The starting design was a 70-residue minibinder that laid four strands and their neighbouring loops against strands and loops of its target, a JAB domain-containing protein from Candidatus Woesearchaeota. All structures and outcomes described here are computed predictions, untested by experiment.

Target sequence: MGKIKRSFTKASISEPAFVALVSAALEAYDKETLGAIMGTVYKKKILIKHAVAYQCAIRKLEEVSIWPAKEKKIRDAINALTGYKILGDFHSHPDWTCVLSKHDKADMIENGTRISVLISVGQADGNKIPWGYDKDEKFLYGTLRGDFLLNIRVYARELNSKRIYKVPIDCPFVTSMNKKALY

Starting binder sequence: MKLDELFKDNEAPKIGFVNVDGETILIRAFKESKSVRVITSRGRLFKLKYENKTFEEYAREAVEVNARLN

Predicted structure:
Amino acid sequence: MGKIKRSFTKASISEPAFVALVSAALEAYDKETLGAIMGTVYKKKILIKHAVAYQCAIRKLEEVSIWPAKEKKIRDAINALTGYKILGDFHSHPDWTCVLSKHDKADMIENGTRISVLISVGQADGNKIPWGYDKDEKFLYGTLRGDFLLNIRVYARELNSKRIYKVPIDCPFVTSMNKKALY
Amino acid sequence: MKLDELFKDNEAPKIGFVNVDGETILIRAFKESKSVRVITSRGRLFKLKYENKTFEEYAREAVEVNARLN
Repeated sequence: MGKIKRSFTKASISEPAFVALVSAALEAYDKETLGAIMGTVYKKKILIKHAVAYQCAIRKLEEVSIWPAKEKKIRDAINALTGYKILGDFHSHPDWTCVLSKHDKADMIENGTRISVLISVGQADGNKIPWGYDKDEKFLYGTLRGDFLLNIRVYARELNSKRIYKVPIDCPFVTSMNKKALY
Repeated sequence: MKLDELFKDNEAPKIGFVNVDGETILIRAFKESKSVRVITSRGRLFKLKYENKTFEEYAREAVEVNARLN
């Protein structure tokens, strides 16, 4: 058990970032997808302003990756256009659990990734649940027109620490989605 | 199937929908934290005791609890 001071106490997902994350996860539904999250950190709050799925990723039988040179090129372009930094990555699971696997945790540590967004996608089979939060388990969840159940979590770690923690999540777009019955 | 059997081979969270009298209930069971969460079709989330029950039993309990909260 560590008494490590946490650099991040909450995360906020913008509407553009939310749409990009969901779109990427749904496009790859029965497979994993990979991408970058972008934004800034202010007073221990992760402000996720945008997300980009890696369309130039190298696909092999059981993995998806991107060449480091291409990742740098994307990172530099985004910084030049927006002033946002690459905060970390995101990927999707075709199961409903939104829990990092051993492999995911090892990758996060090995790559030095400090912030990772995990999205899970499952079939809702006509069932509808409004968008909401589980504050204890730190999920953002909801259905999409009764077709899919979505869960989103933000994971973080400190530099030189193997401990990965869940960050409380907020998405202001949730209120609008519920008012428009976007579930 | 009761929670002990659901977690026998895989302790990852278990998630499922149950319909009770036309009401959709989403159930999430977490072995690691010993927690059961239920979400109603109107979006109300609350916790139920972690017990060796089926999702159907949890869903019926959720409907009863939800009714008392109003």

The binder's Phe17 nestled among the target's Trp96, Ala124, Asn127, Ile129 and Leu149, and binder residues Ile15, Leu26, Ile39 and Leu45 extended this largely nonpolar surface. The binder's Arg37 and Lys47 formed salt bridges with an acidic stretch of the target comprising Asp134, Asp136 and Glu137. This design was the first running best.

Should p.Pro13Ile/p.Phe30Met be made, the prediction ran, recognition of the target would deteriorate. In a binder loop, Ile13 kept proline's contact with target Val99 and also reached target Phe139. On the second strand, Met30 stayed against target Glu137 but lacked the old ring's contact with Phe139. Elsewhere, target Glu137 traded a salt bridge with binder Arg37 for a hydrogen bond with binder Ser35. Losing the aromatic pairing may have mattered, but neither change was tried alone, and neither was kept.

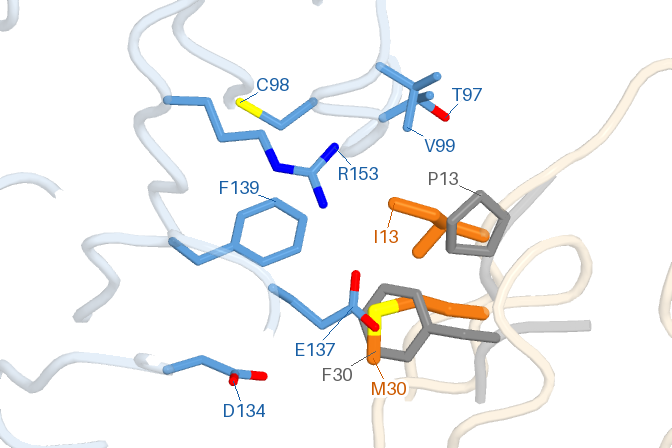
The p.Pro13Ile/p.Phe30Met changes, with old side chains in gray, new ones in orange, and target residues including Val99, Glu137 and Phe139 in blue. Here and below, any dashes link polar atoms that lie close in one sampled model; the text goes by what most predictions agree on, which may be fewer bonds.

The p.Asn19Ser/p.Ile39Pro variant looked, as modelled, like a far worse binder than the running best. Asn19, on the binder's first strand, had only grazed target Asn127, and serine found no lasting partner. Third-strand Ile39 had rested on target Ile129 and Tyr141, whereas proline reached only Tyr141. Proline lacks the backbone NH used in strand pairing, so a distorted sheet could explain why binder residues Thr24, Arg37 and Leu45 also lost interactions.

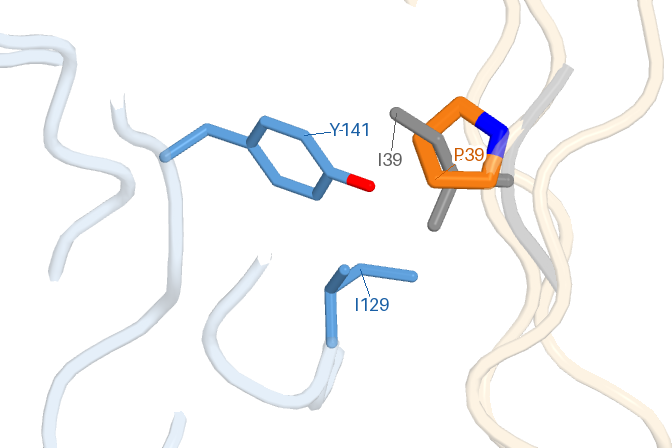
The p.Ile39Pro change beside target Ile129 and Tyr141.

The p.Gly43Met variant, set against the running best, was predicted to be a far weaker binder. Gly43, on the binder's fourth strand, had just brushed target Pro130. With methionine there, the binder could not be placed reliably, leaving no new contacts to inspect. The site may lack room for a side chain, or may need a backbone shape that glycine adopts most easily.

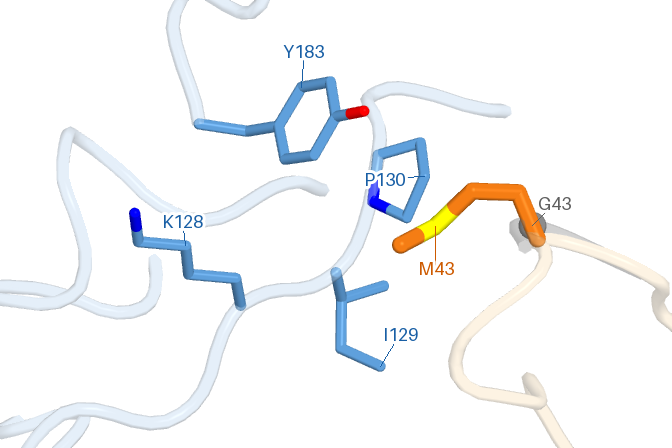
The p.Gly43Met change laid onto the earlier pose, near target Lys128, Ile129 and Pro130.

With p.Ile15Arg, predicted binding weakened sharply. The binder's first-strand isoleucine had leaned on target Trp96, and the arginine variant had no dependable binding position. A long, charged side chain was probably hard to accommodate on this nonpolar surface, where it would have to shed water.

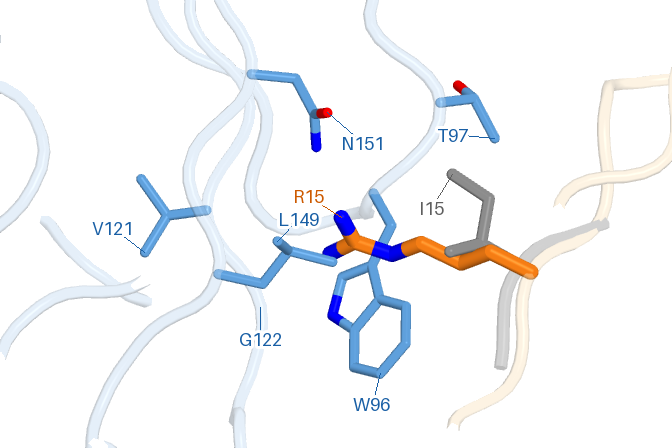
The p.Ile15Arg change laid onto the earlier pose, near target Trp96, Thr97 and Leu149.

The bottom line on p.Phe17Gln/p.Ser33Gly was much poorer predicted binding. The binder's first-strand Phe17 had covered the patch around target Trp96, Ile129 and Leu149, while its loop residue Ser33 had hydrogen-bonded to target Glu137. No trustworthy complex emerged without them. Exchanging a large ring for a polar amide seemed the likelier cause, although the serine hydroxyl went too.

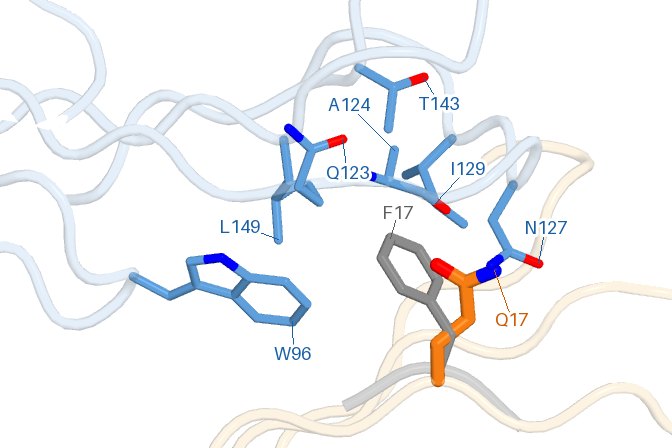
The p.Phe17Gln change laid onto the earlier pose, among target Trp96, Ala124, Ile129 and Leu149.

Should p.Pro13Tyr/p.Phe17Ser be made, recognition was expected to deteriorate severely. A bulky tyrosine replaced the loop proline beside target Val99, a small polar serine replaced the binder's central ring, and the pose again became uncertain. This suggested that position 17 needed nonpolar bulk, though both polar replacements had come with a second change.

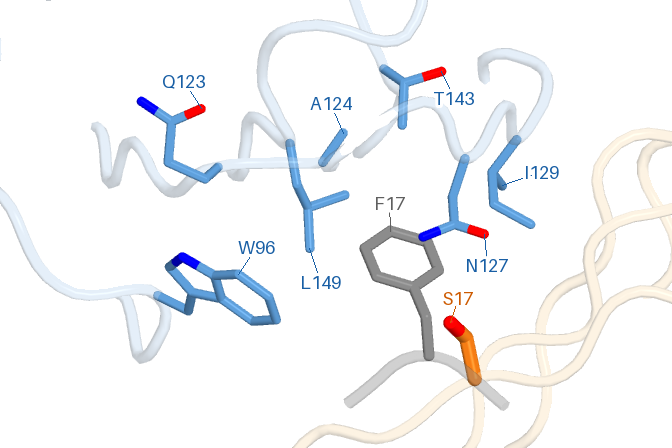
The p.Phe17Ser change laid onto the earlier pose, among target Trp96, Asn127, Ile129 and Leu149.

The p.Asn19Lys variant looked like neither a better nor a worse predicted binder than the running best. Lysine skimmed target Asn127 much as asparagine had. A side chain so lightly engaged presumably had little to gain or lose, and the starting design remained the running best.

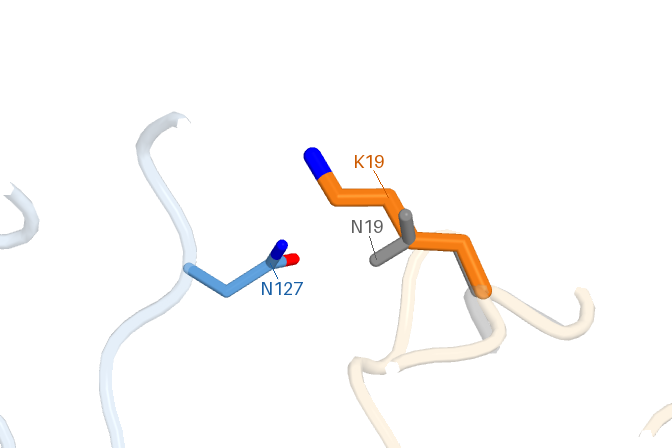
The p.Asn19Lys change beside target Asn127.

Set against the running best, p.Arg37His/p.Gly43Met was computed to be a much weaker binder. Arg37, on the binder's third strand, had formed salt bridges with target Asp134, Asp136 and Glu137, which a shorter, mostly neutral histidine would struggle to replace. The variant could not be positioned with confidence. However, methionine at binder position 43, near target Pro130, had already done that alone, so the cost of the histidine stayed unknown.

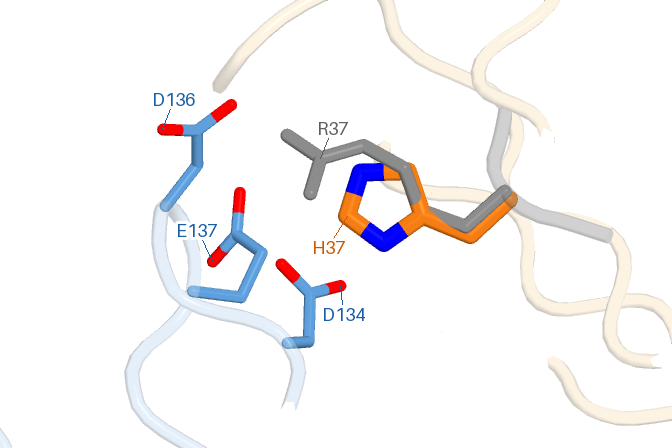
The p.Arg37His change laid onto the earlier pose, facing target Asp134, Asp136 and Glu137.

With p.Gly43Asp, modelled binding weakened greatly. Glycine's faint contact with target Pro130 gave way to a complex too uncertain to interpret. Since an acidic and a nonpolar replacement fared alike, the likely problem was having a sizeable side chain there at all.

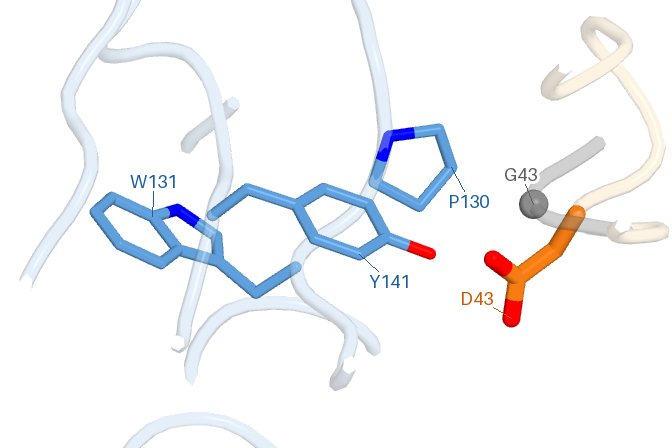
The p.Gly43Asp change near target Pro130, Trp131 and Tyr141.

For p.Arg28Met/p.Leu45Lys, the bottom line was essentially unaffected predicted binding. On the binder's second strand, Arg28 had lain against target Tyr141 and hydrogen-bonded to target Asn151; methionine settled on target Phe139 instead. On the fourth strand, lysine exchanged leucine's packing against target Asp134 and Tyr141 for a hydrogen bond to the backbone of target Tyr133. Gains and losses may have cancelled, and the pair was not adopted.

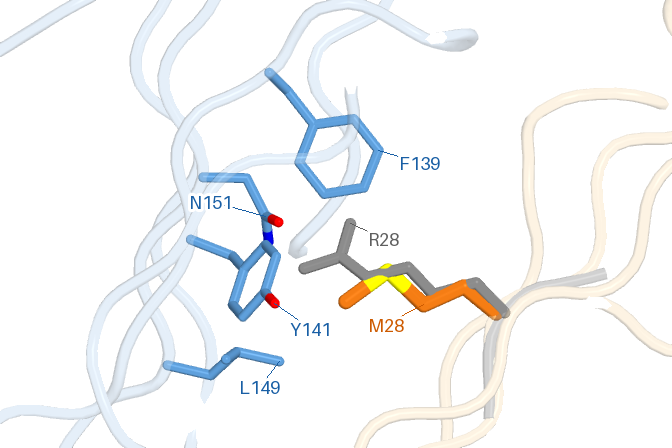
The p.Arg28Met change among target Phe139, Tyr141, Leu149 and Asn151.

Were p.Gly16Asp/p.Leu45Arg made, recognition was predicted to deteriorate. The binder's first-strand Gly16 had lightly touched target Trp96, while aspartate held no steady contact. Arg45 only grazed target Tyr133 and Tyr141, replacing neither leucine's packing nor the hydrogen bond lysine had found. Binder Phe17 also came away from target Trp96, Ile129 and Leu149, losses that apparently outweighed new contacts made by binder Asn19 and Thr24.

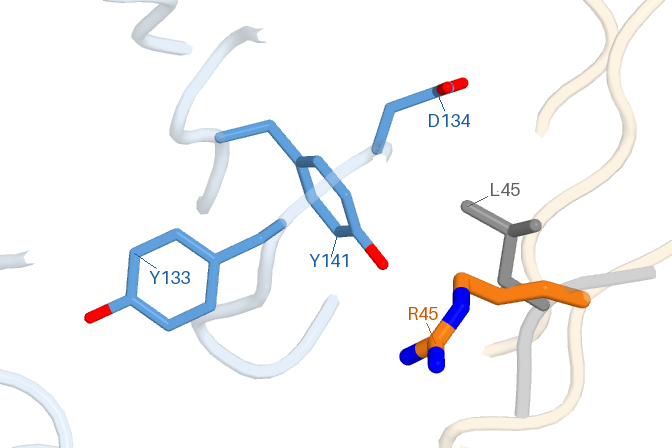
The p.Leu45Arg change near target Tyr133, Asp134 and Tyr141.

The p.Ile15Val/p.Arg42Glu variant looked, in the prediction, like a better binder than the running best. The smaller Val15 still rested on target Trp96, and loop residue Glu42, like the arginine before it, scarcely met target Pro130. Target Asn127 switched its hydrogen bond from binder Thr24 to Asn19, while binder Phe17 and Arg28 lost their packing against target Ile129 and Tyr141, respectively. These contacts did not explain the gain, and neither change could be credited alone. Both were carried forward in the new running best.

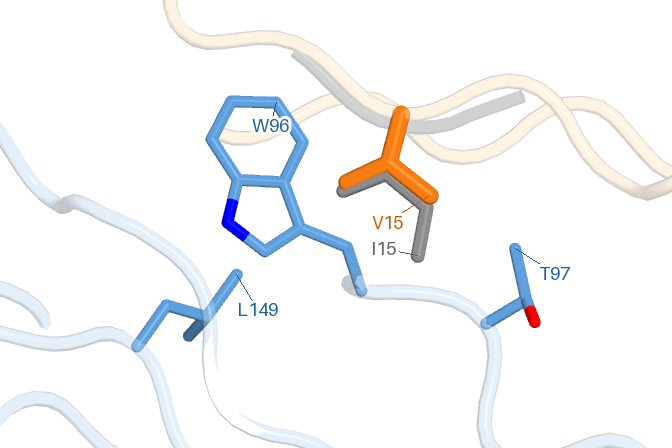
The p.Ile15Val change beside target Trp96, Thr97 and Leu149.

The p.Lys14Ala variant, set against this running best, was modelled as an equivalent binder. Neither side chain at this first-strand position engaged the target steadily, which probably explained the indifference. Lysine stayed.

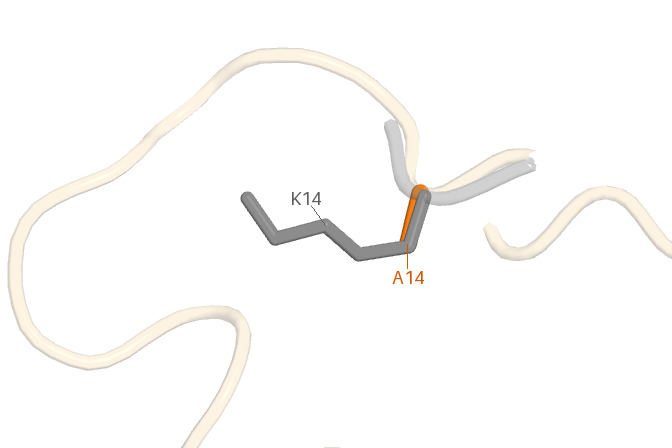
The p.Lys14Ala change, with no target residue close enough to draw.

With p.Phe17Leu, computed binding weakened. In the running best, the ring lay against target Ala124, Asn127 and Leu149, and leucine kept those partners and added target Trp96. Binder Thr24 gained contacts too, although binder Pro13 left target Thr97 and binder Ser33 lost its hydrogen bond to target Glu137. The partners alone did not account for the decline; a broad, flat ring may simply fill this patch better than a branched chain. Phenylalanine was retained.

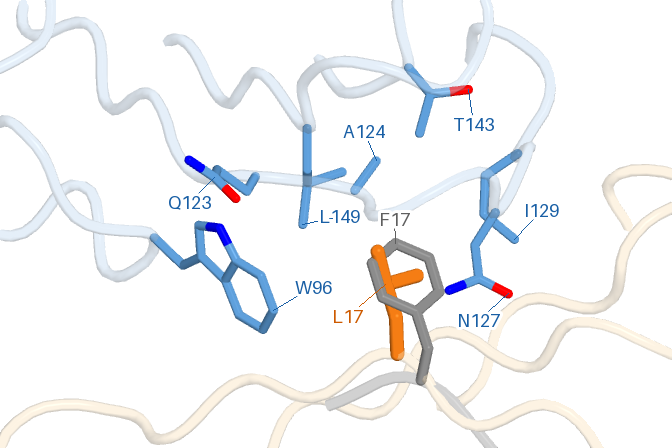
The p.Phe17Leu change among target Trp96, Ala124, Asn127 and Leu149.

The bottom line on p.Arg28Tyr was improved predicted binding. In the running best, Arg28 touched target Phe139 and hydrogen-bonded to target Asn151 and the backbone of target Trp96. Tyrosine gave up the backbone bond but kept the other interactions, and also packed against Asn151. Binder Phe17 gained target Thr143 and binder Thr24 gained target Ile129, while the binder lost Asn19's hydrogen bond and Arg37's salt bridge to target Glu137. Tyrosine plausibly suited the site by combining a rigid packing surface with a hydrogen-bonding group, which methionine had not offered. This design became the running best.

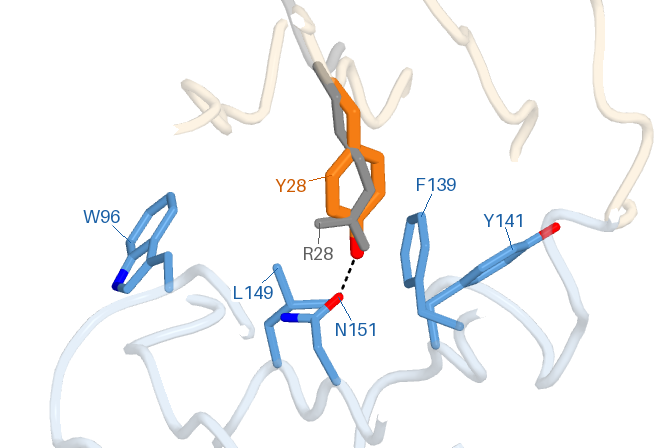
The p.Arg28Tyr change among target Trp96, Phe139, Tyr141 and Asn151.

Should p.Arg44Lys be made, recognition was expected to continue essentially unaltered. The swap preserved a positive charge on the binder's fourth strand, where neither residue had a lasting target contact. It was not carried forward.

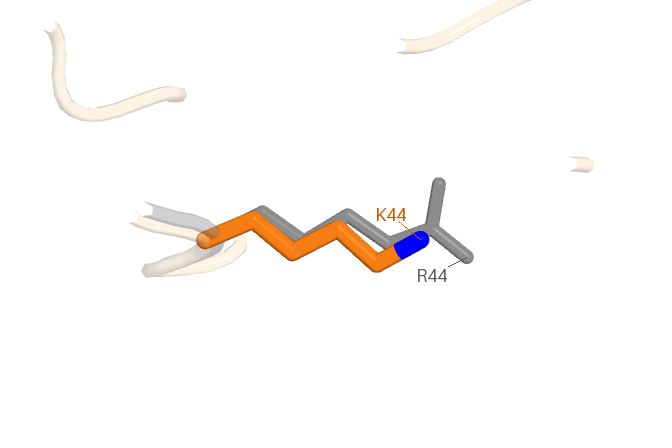
The p.Arg44Lys change, with no target residue near enough to show.

The p.Pro13Val/p.Lys14Ala variant looked, as computed, like neither a better nor a worse binder than the running best. Valine kept proline's contact with target Thr97 but exchanged target Val99 for Cys98, and binder position 14 remained unengaged. Binder Ala12, Tyr28 and Phe30 gained contacts on that same target loop, while binder Phe17, Thr24 and Leu45 lost some elsewhere. Packing seemed to have shifted without net benefit, and the running best stood.

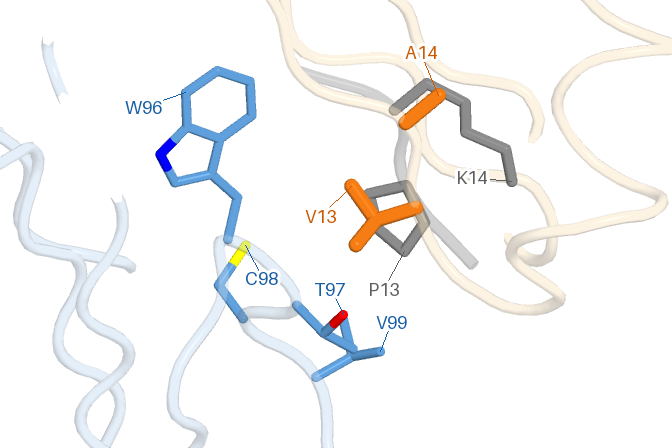
The p.Pro13Val/p.Lys14Ala changes near target Trp96, Thr97, Cys98 and Val99.

The best design overall carried p.Ile15Val/p.Arg28Tyr/p.Arg42Glu. It was predicted to bind far better than the starting design, with a confidently modelled interface.

Final binder sequence: MKLDELFKDNEAPKVGFVNVDGETILIYAFKESKSVRVITSEGRLFKLKYENKTFEEYAREAVEVNARLN

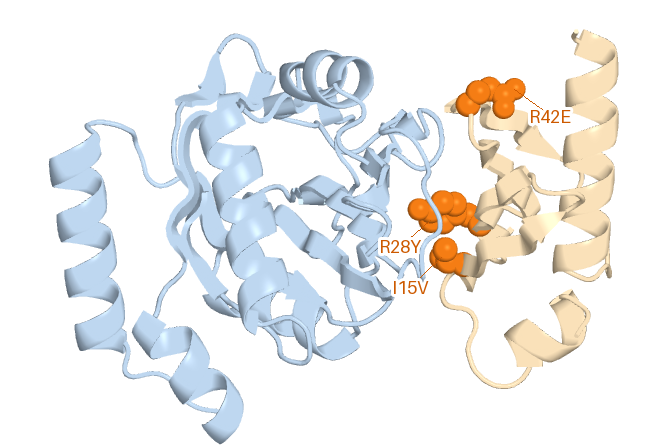
The whole final complex, with the target in pale blue, the binder in pale orange, and the side chains changed by p.Ile15Val/p.Arg28Tyr/p.Arg42Glu as orange spheres.

For this target, the predictions favored a nonpolar sheet face with well-placed aromatic rings. Binder position 17 did best as phenylalanine, covering target Ala124, Asn127, Ile129, Thr143 and Leu149, and position 28 as tyrosine, pressing on target Phe139 and hydrogen-bonding to target Asn151. Around them, the binder's aliphatic Val15, Leu26, Ile39 and Leu45 together covered target Trp96, Ile129, Tyr141 and Leu149, with binder Pro13 on target Thr97 and Val99 and binder Phe30 on target Phe139. The target's acidic stretch was met by the binder's positive Arg37 and Lys47 and a hydrogen bond from Ser33, although their separate contributions were never isolated. Binder Val15 and Glu42 were favored as a pair.

The predictions argued against replacing the binder's Gly43, putting arginine at position 15 or shrinking Phe17, even to leucine. Less directly, because other changes came with them, they also disfavored proline at strand position 39 and loss of the ring at position 30. The swaps tried singly at binder positions 14, 19 and 44, which had little or no contact with the target, made little predicted difference.